The target is a transcriptional repressor from a Chloroflexota bacterium, or possibly one domain of it.

Target sequence: MTDPQTRFEELMARLRERDCRMTPQRVALLRLLASSEGHPSAAHLYDQLRAQFPTTSLATVYKTLSLLQEMGEVLELGFGHDDNRYDGNKPYPHPHLICVRCRKIVDAEAGLAQDLIHEVARGSGFQVVGHRLDFYGLCPDCQGSE

The starting design is an 82-residue helical minibinder: GKLEEEIKKAIRKKLRAELVDLMQQLFYLFQELKKVKAKVAASSSSAEKAGLQLQIFLLILEIRKKRFIKAEVQIKIKQVSQ

Backbone model:
Amino acid sequence: MTDPQTRFEELMARLRERDCRMTPQRVALLRLLASSEGHPSAAHLYDQLRAQFPTTSLATVYKTLSLLQEMGEVLELGFGHDDNRYDGNKPYPHPHLICVRCRKIVDAEAGLAQDLIHEVARGSGFQVVGHRLDFYGLCPDCQGSE
Amino acid sequence: GKLEEEIKKAIRKKLRAELVDLMQQLFYLFQELKKVKAKVAASSSSAEKAGLQLQIFLLILEIRKKRFIKAEVQIKIKQVSQ
Repeated sequence: MTDPQTRFEELMARLRERDCRMTPQRVALLRLLASSEGHPSAAHLYDQLRAQFPTTSLATVYKTLSLLQEMGEVLELGFGHDDNRYDGNKPYPHPHLICVRCRKIVDAEAGLAQDLIHEVARGSGFQVVGHRLDFYGLCPDCQGSE
Repeated sequence: GKLEEEIKKAIRKKLRAELVDLMQQLFYLFQELKKVKAKVAASSSSAEKAGLQLQIFLLILEIRKKRFIKAEVQIKIKQVSQ
């Protein structure tokens, strides 16, 4: 896991390679994405940016997200009919656990999932370059409350 | 050659603008879906609930349509970038 400051500096460097203007709003967005605390939606990111930069447009948020996604620096996660979520700290495929009650998303421990991915690759002869593996259930907090 | 590369750059720029527009459209559709679902939860009228459920269904169809188009645009961007 890359620490947030190092990840932020990487994101800054990648956007500068694309001759993107580094407005204060864009810089703040990169910091939010680099921390990867939870898996924020675009709505959450937009709300946080507007708290500091009231004139932030939704277009600015999505322009930055789409560029980072194209460069492989942010992972876009879609779960059912909810807003997409984003991970700028771990921008590669990895397993997730989704609570069906509170909609919390956490990273799943990769051990058994990696065994499965290796087995699929061995059995098929494919060089596997990506995967999507999500688990739906009840988080410990939601189990205890009912 | 050089002309081909300038054509590719123009296509990518257009596709990126389309992608951002689709993402914004999806944002507002998700916000509307949340609002209508909240109205269902607050309603005590069977007739009102039925109308709201129809709105939810239509919103889900539009969201699915926009997600499909967004995915196609993302694929086109990758293809032009190759």

The site on the target combines a helical face around L58 and Y62, a strand bearing E76, and a polar loop containing H81, D82 and D83. Every structure and binding outcome here comes from computation rather than experiment. Mutations are always in the binder, and target residues are marked as such.

## V20G/F30I

Does V20G/F30I make the binder stick better? No, predicted binding is far worse. V20 rests against target Y62 and K63, and F30 against the polar loop, but the variant has no reliable placement. Glycine removes a side chain and tends to loosen helices, though either mutation could be responsible.

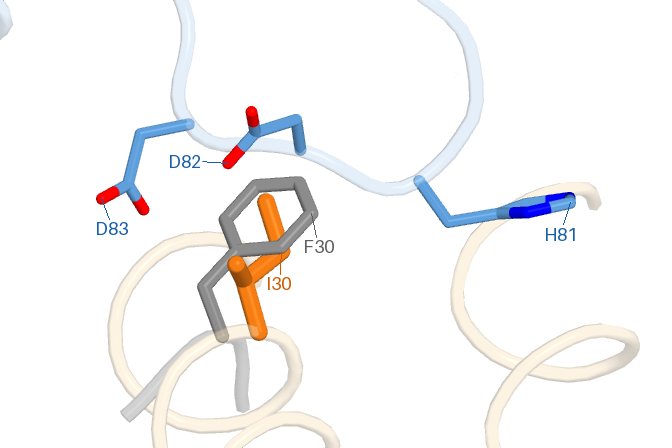
F30I beside target H81, D82 and D83, with the old side chain gray, the new one orange and target residues blue. The close-ups each come from a single predicted structure, whose polar contacts are dashed; only those that persist from model to model count as bonds in the text.

## R16W/M23I/F30H

How would binding shift with R16W/M23I/F30H? It is predicted to weaken sharply, leaving the binder's position uncertain. Tryptophan cannot replace R16's salt bridge to target E70, and branched isoleucine may fit target Y62 less well than flexible M23. F30's loop contact changes too, so the causes are entangled.

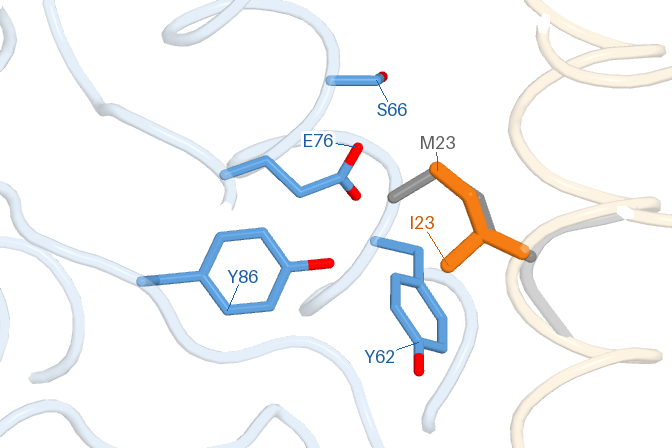
M23I overlaid on the earlier pose, near target Y62, S66, E76 and Y86.

## K70L/Q74M

How does K70L/Q74M fare against the best design so far? It fares far worse in the prediction, with no dependable bound arrangement. On the second helix, K70 pairs with target E76, while Q74 grazes target Q69 and E76. Hydrophobic replacements probably leave that acid without a partner.

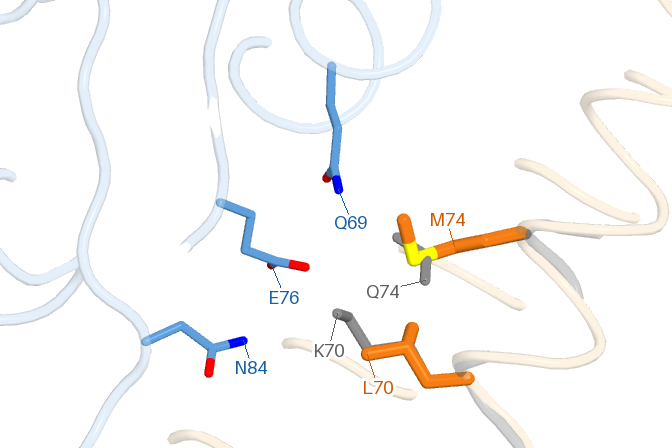
K70L/Q74M overlaid on the earlier pose, near target Q69, E76 and N84.

## Q24I/I60R

Does Q24I/I60R hold onto the target as well as before? No, its modelled hold is much weaker and its placement unclear. Q24 lies against target L58, A59 and Y62, and I60 against target H81. A long, charged arginine may suit that histidine poorly, but this variant cannot separate the mutations.

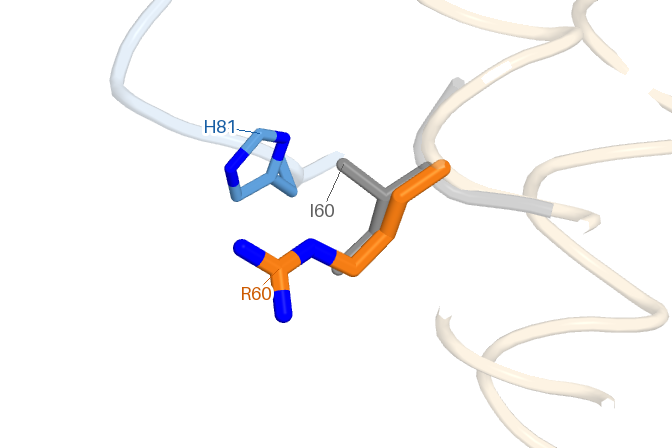
I60R overlaid on the earlier pose, beside target H81.

## L19I/F27L/I77V

L19I/F27L/I77V: keep or toss? Toss, as predicted binding worsens. L19 meets target S66, I77 meets target E70, and F27 nestles among target A43, Y46, L58 and Y62. The replacements stay hydrophobic, yet no clear complex emerges, suggesting that shape matters too.

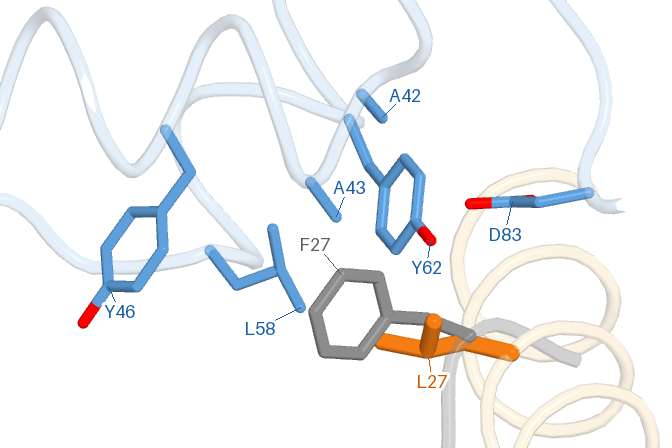
F27L among target A43, Y46, L58 and Y62.

## F27L/L33V

Does F27L/L33V improve the grip? No, computed binding is worse, and the docking is uncertain. L33 only brushes target H81, so suspicion falls on the recurring F27L. Leucine probably fills the space by the target's tyrosines less fully than an aromatic ring.

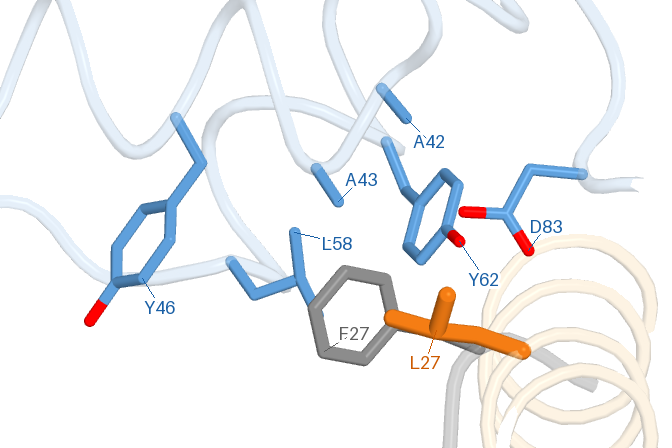
F27L with target A43, Y46, L58 and Y62 around it.

## F30D/I60V

What happens to binding with F30D/I60V? It is expected to fall steeply, and the binder finds no settled position. Both original residues touch target H81. Aspartate may be repelled by target D82 and D83, while valine offers the histidine less surface.

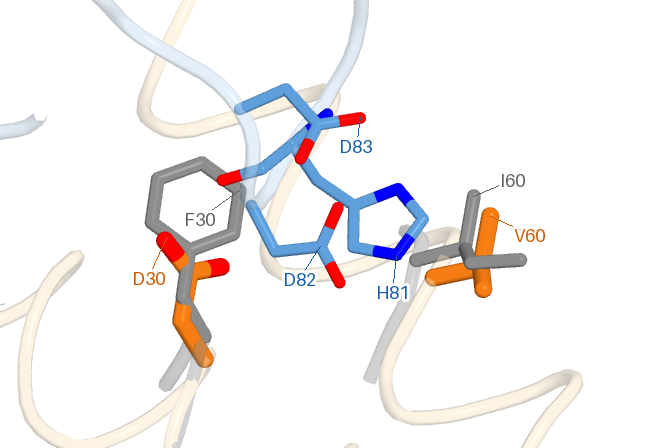
F30D/I60V beside target H81, D82 and D83.

## V20Q/F30I/K34R

How does V20Q/F30I/K34R compare? Its predicted binding is far worse, and its contacts cannot be trusted. Arginine keeps the charge that K34 offers target D83, so likelier causes are a larger, polar glutamine against target Y62 and K63, or isoleucine against the loop.

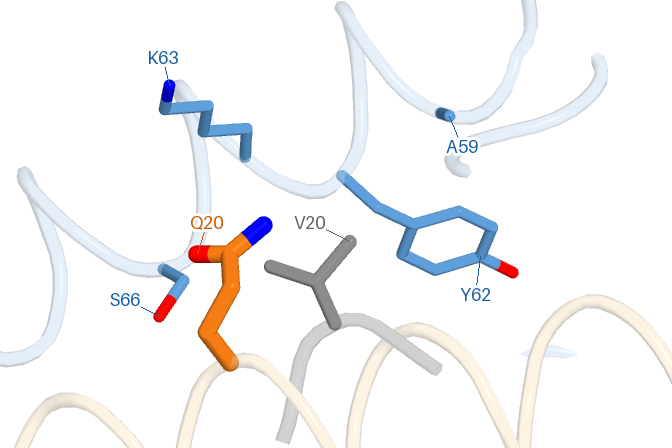
V20Q near target A59, Y62, K63 and S66.

## Q24I/A71Y

Does Q24I/A71Y still hold on as well? Yes, and it is predicted to hold better, becoming the best design so far. Like the glutamine before it, I24 contacts target L58, A59 and Y62, and it plausibly suits this hydrophobic patch better. Position 71 makes no lasting contact before or after, though it may contribute indirectly. The earlier Q24I/I60R loss now points toward I60R.

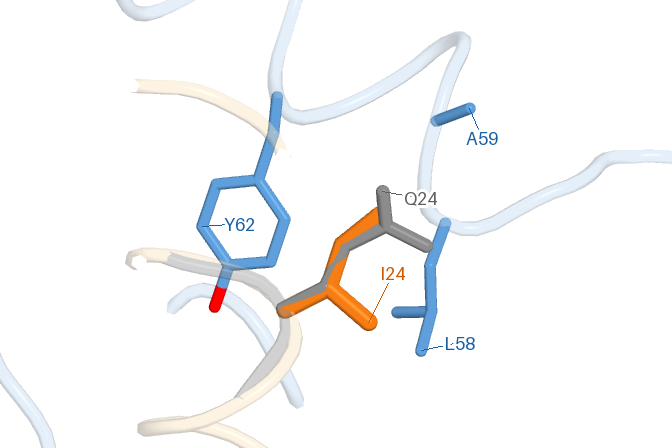
Q24I against target L58, A59 and Y62.

## L33K/R64L

Is L33K/R64L one to keep? No, modelled binding drops heavily, with no credible placement. L33 and R64 both merely skim target H81, so their old contacts do not explain so large a loss.

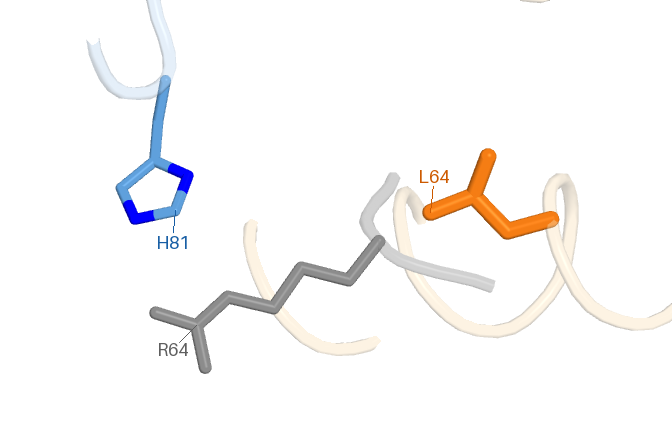
R64L overlaid on the earlier pose, beside target H81.

## L33K/R67K

Does L33K/R67K help the binder stick? No, predicted binding is much poorer and the complex is unresolved. R67 hydrogen-bonds to target N84 and the backbone of target G80 and D82, a network that lysine probably cannot reproduce. L33K, shared with the previous variant, is also suspect.

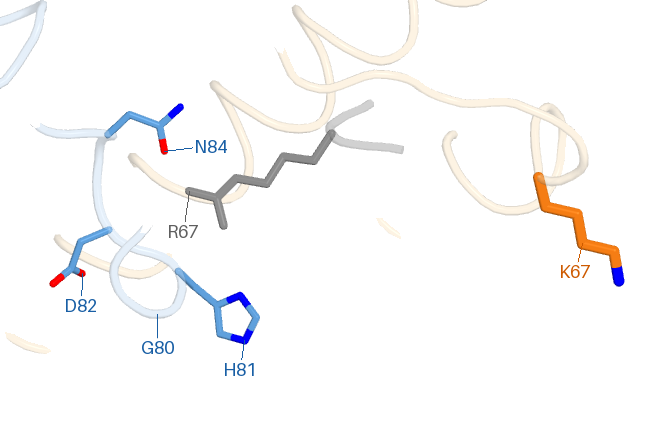
R67K overlaid on the earlier pose, near target G80, H81, D82 and N84.

## Y28H/R64L

How would Y28H/R64L shift binding? Hardly at all in the prediction, so it is not carried forward. H28 has less contact with target L58 than tyrosine does, while L64 sits more fully against target H81 than arginine. These effects may cancel.

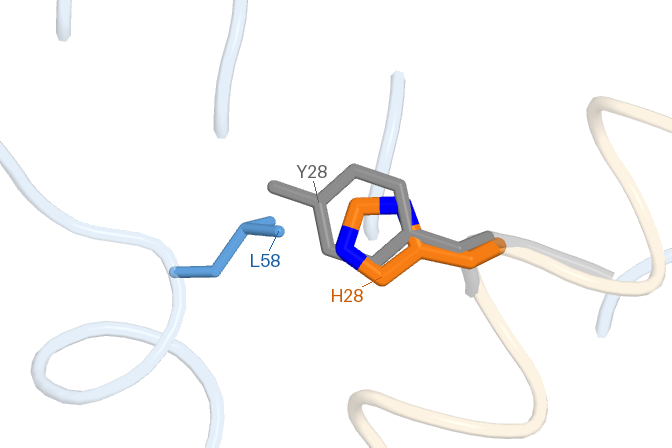
Y28H beside target L58.

## F27Y/Y71R/S81L

How does F27Y/Y71R/S81L fare? Far worse, as computed, with no well-defined complex. Y71 has no steady partner and S81 only grazes target E70. That suggests the added hydroxyl at position 27 fits poorly among target A43, L58 and Y62, although it is not tested alone.

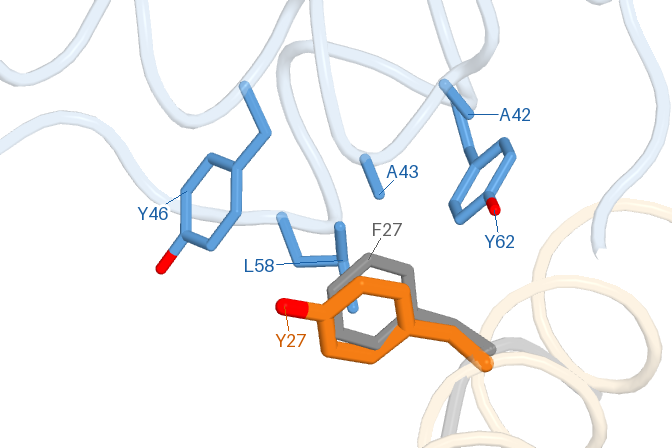
F27Y among target A43, Y46, L58 and Y62.

## F30V/L33K/R64L

Does F30V/L33K/R64L keep its hold? Yes, predicted binding improves, making this the best design so far. Where F30 spans target H81, D82 and D83, V30 touches only the last. K33 now hydrogen-bonds to target H81, including its backbone, and forms a salt bridge with target D82. L64 and I63 settle against the same histidine. Elsewhere, Q74 gains a hydrogen bond to target E76, and L19 eases off target S66.

L33K/R64L alone does far worse on the same design, so F30V makes the difference here. The smaller valine probably clears room for lysine to reach the loop.

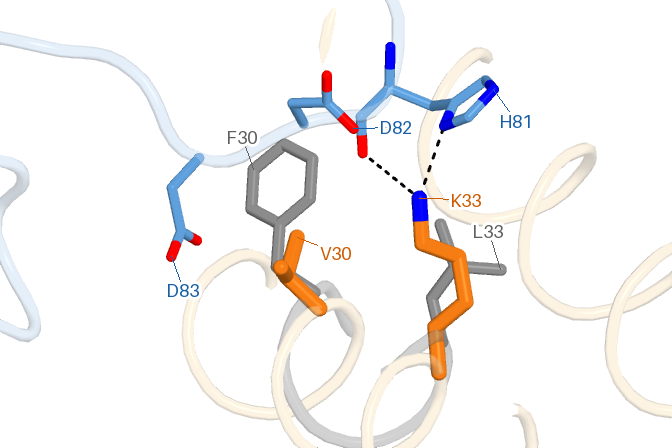
F30V/L33K beside target H81, D82 and D83.

## A17D/L26I/Q53R

A17D/L26I/Q53R: keep or toss? Toss, because predicted binding is far weaker and the placement doubtful. None of the original residues steadily touches the target, so contacts do not explain this result.

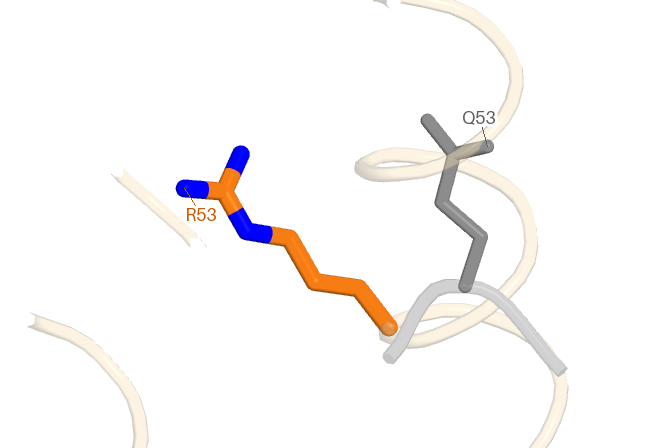
Q53R overlaid on the earlier pose, with no target residue close enough to draw.

## R16W/L19Q/F27L

Does R16W/L19Q/F27L tighten binding? No, it is expected to weaken greatly, with no convincing fit. R16 leans on target L67 and pairs with target E70, whereas L19 scarcely reaches target S66. Losing the salt bridge and the F27 ring probably matters most.

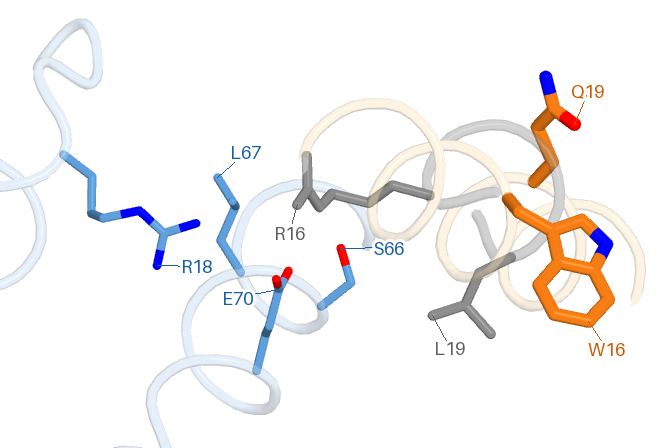
R16W/L19Q overlaid on the earlier pose, near target R18, S66, L67 and E70.

## Y28H/S46G/F57R

How would binding respond to Y28H/S46G/F57R? It is predicted to strengthen, and all three mutations are carried forward. H28 keeps tyrosine's contact with target L58, while positions 46 and 57 have no steady contact in either form. L19 regains target S66, but R16 loses target L67 and Q74 loses its hydrogen bond. These shifts do not clearly explain the gain.

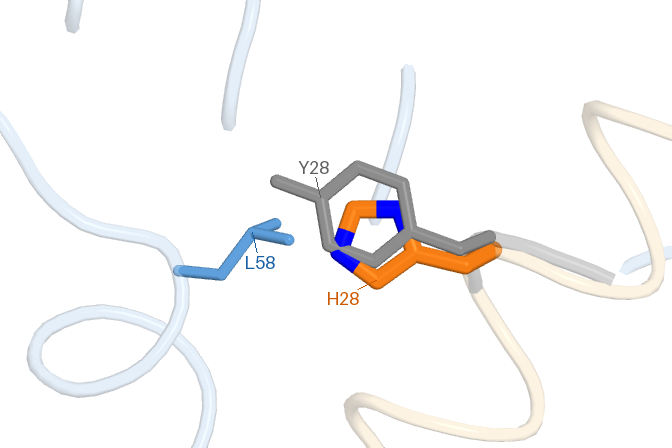
Y28H next to target L58.

## L26I/F68A

How does L26I/F68A compare with the best design so far? It fares better in the prediction and is kept. Neither position consistently touches the target before or after, so the effect may be indirect, perhaps through how the binder's helices fit together.

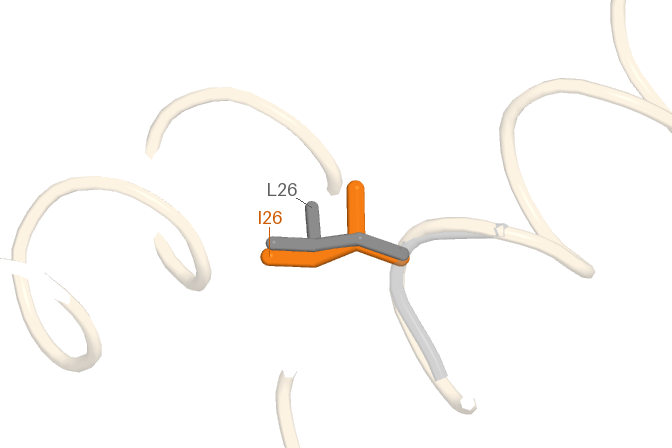
L26I, with no target residue close enough to draw.

## What the target favors

The best design overall carries Q24I/L26I/Y28H/F30V/L33K/S46G/F57R/R64L/F68A/A71Y. It is predicted to bind far better than the starting design, with a confidently modelled interface.

Final sequence: GKLEEEIKKAIRKKLRAELVDLMIQIFHLVQEKKKVKAKVAASSSGAEKAGLQLQIRLLILEILKKRAIKYEVQIKIKQVSQ

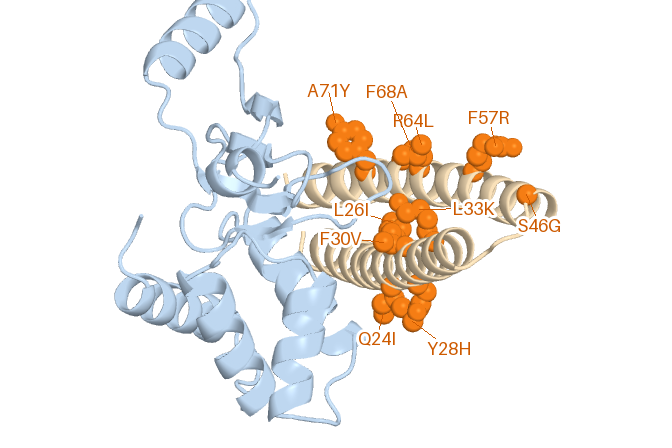
The final complex, with the target pale blue, the binder pale orange and side chains that differ from the start as orange spheres.

Against the target's helical face around L58 and Y62, the predictions favor a hydrophobic stripe of binder V20, M23, I24 and F27. At the polar loop, they favor binder I60, I63 and L64 around target H81, with R67 supplying hydrogen bonds. Positive binder side chains match the target's acids: R16 with target E70, K70 with target E76, K34 with target D83, and K33 with target D82. K33 is favored only when the smaller V30 accompanies it.

The predictions disfavor variants that remove those positive charges, replace F27 with leucine or tyrosine, put glycine or glutamine at position 20, or bring D30 or R60 to the loop. Each of these mutations comes with others, so the individual warnings remain inferences.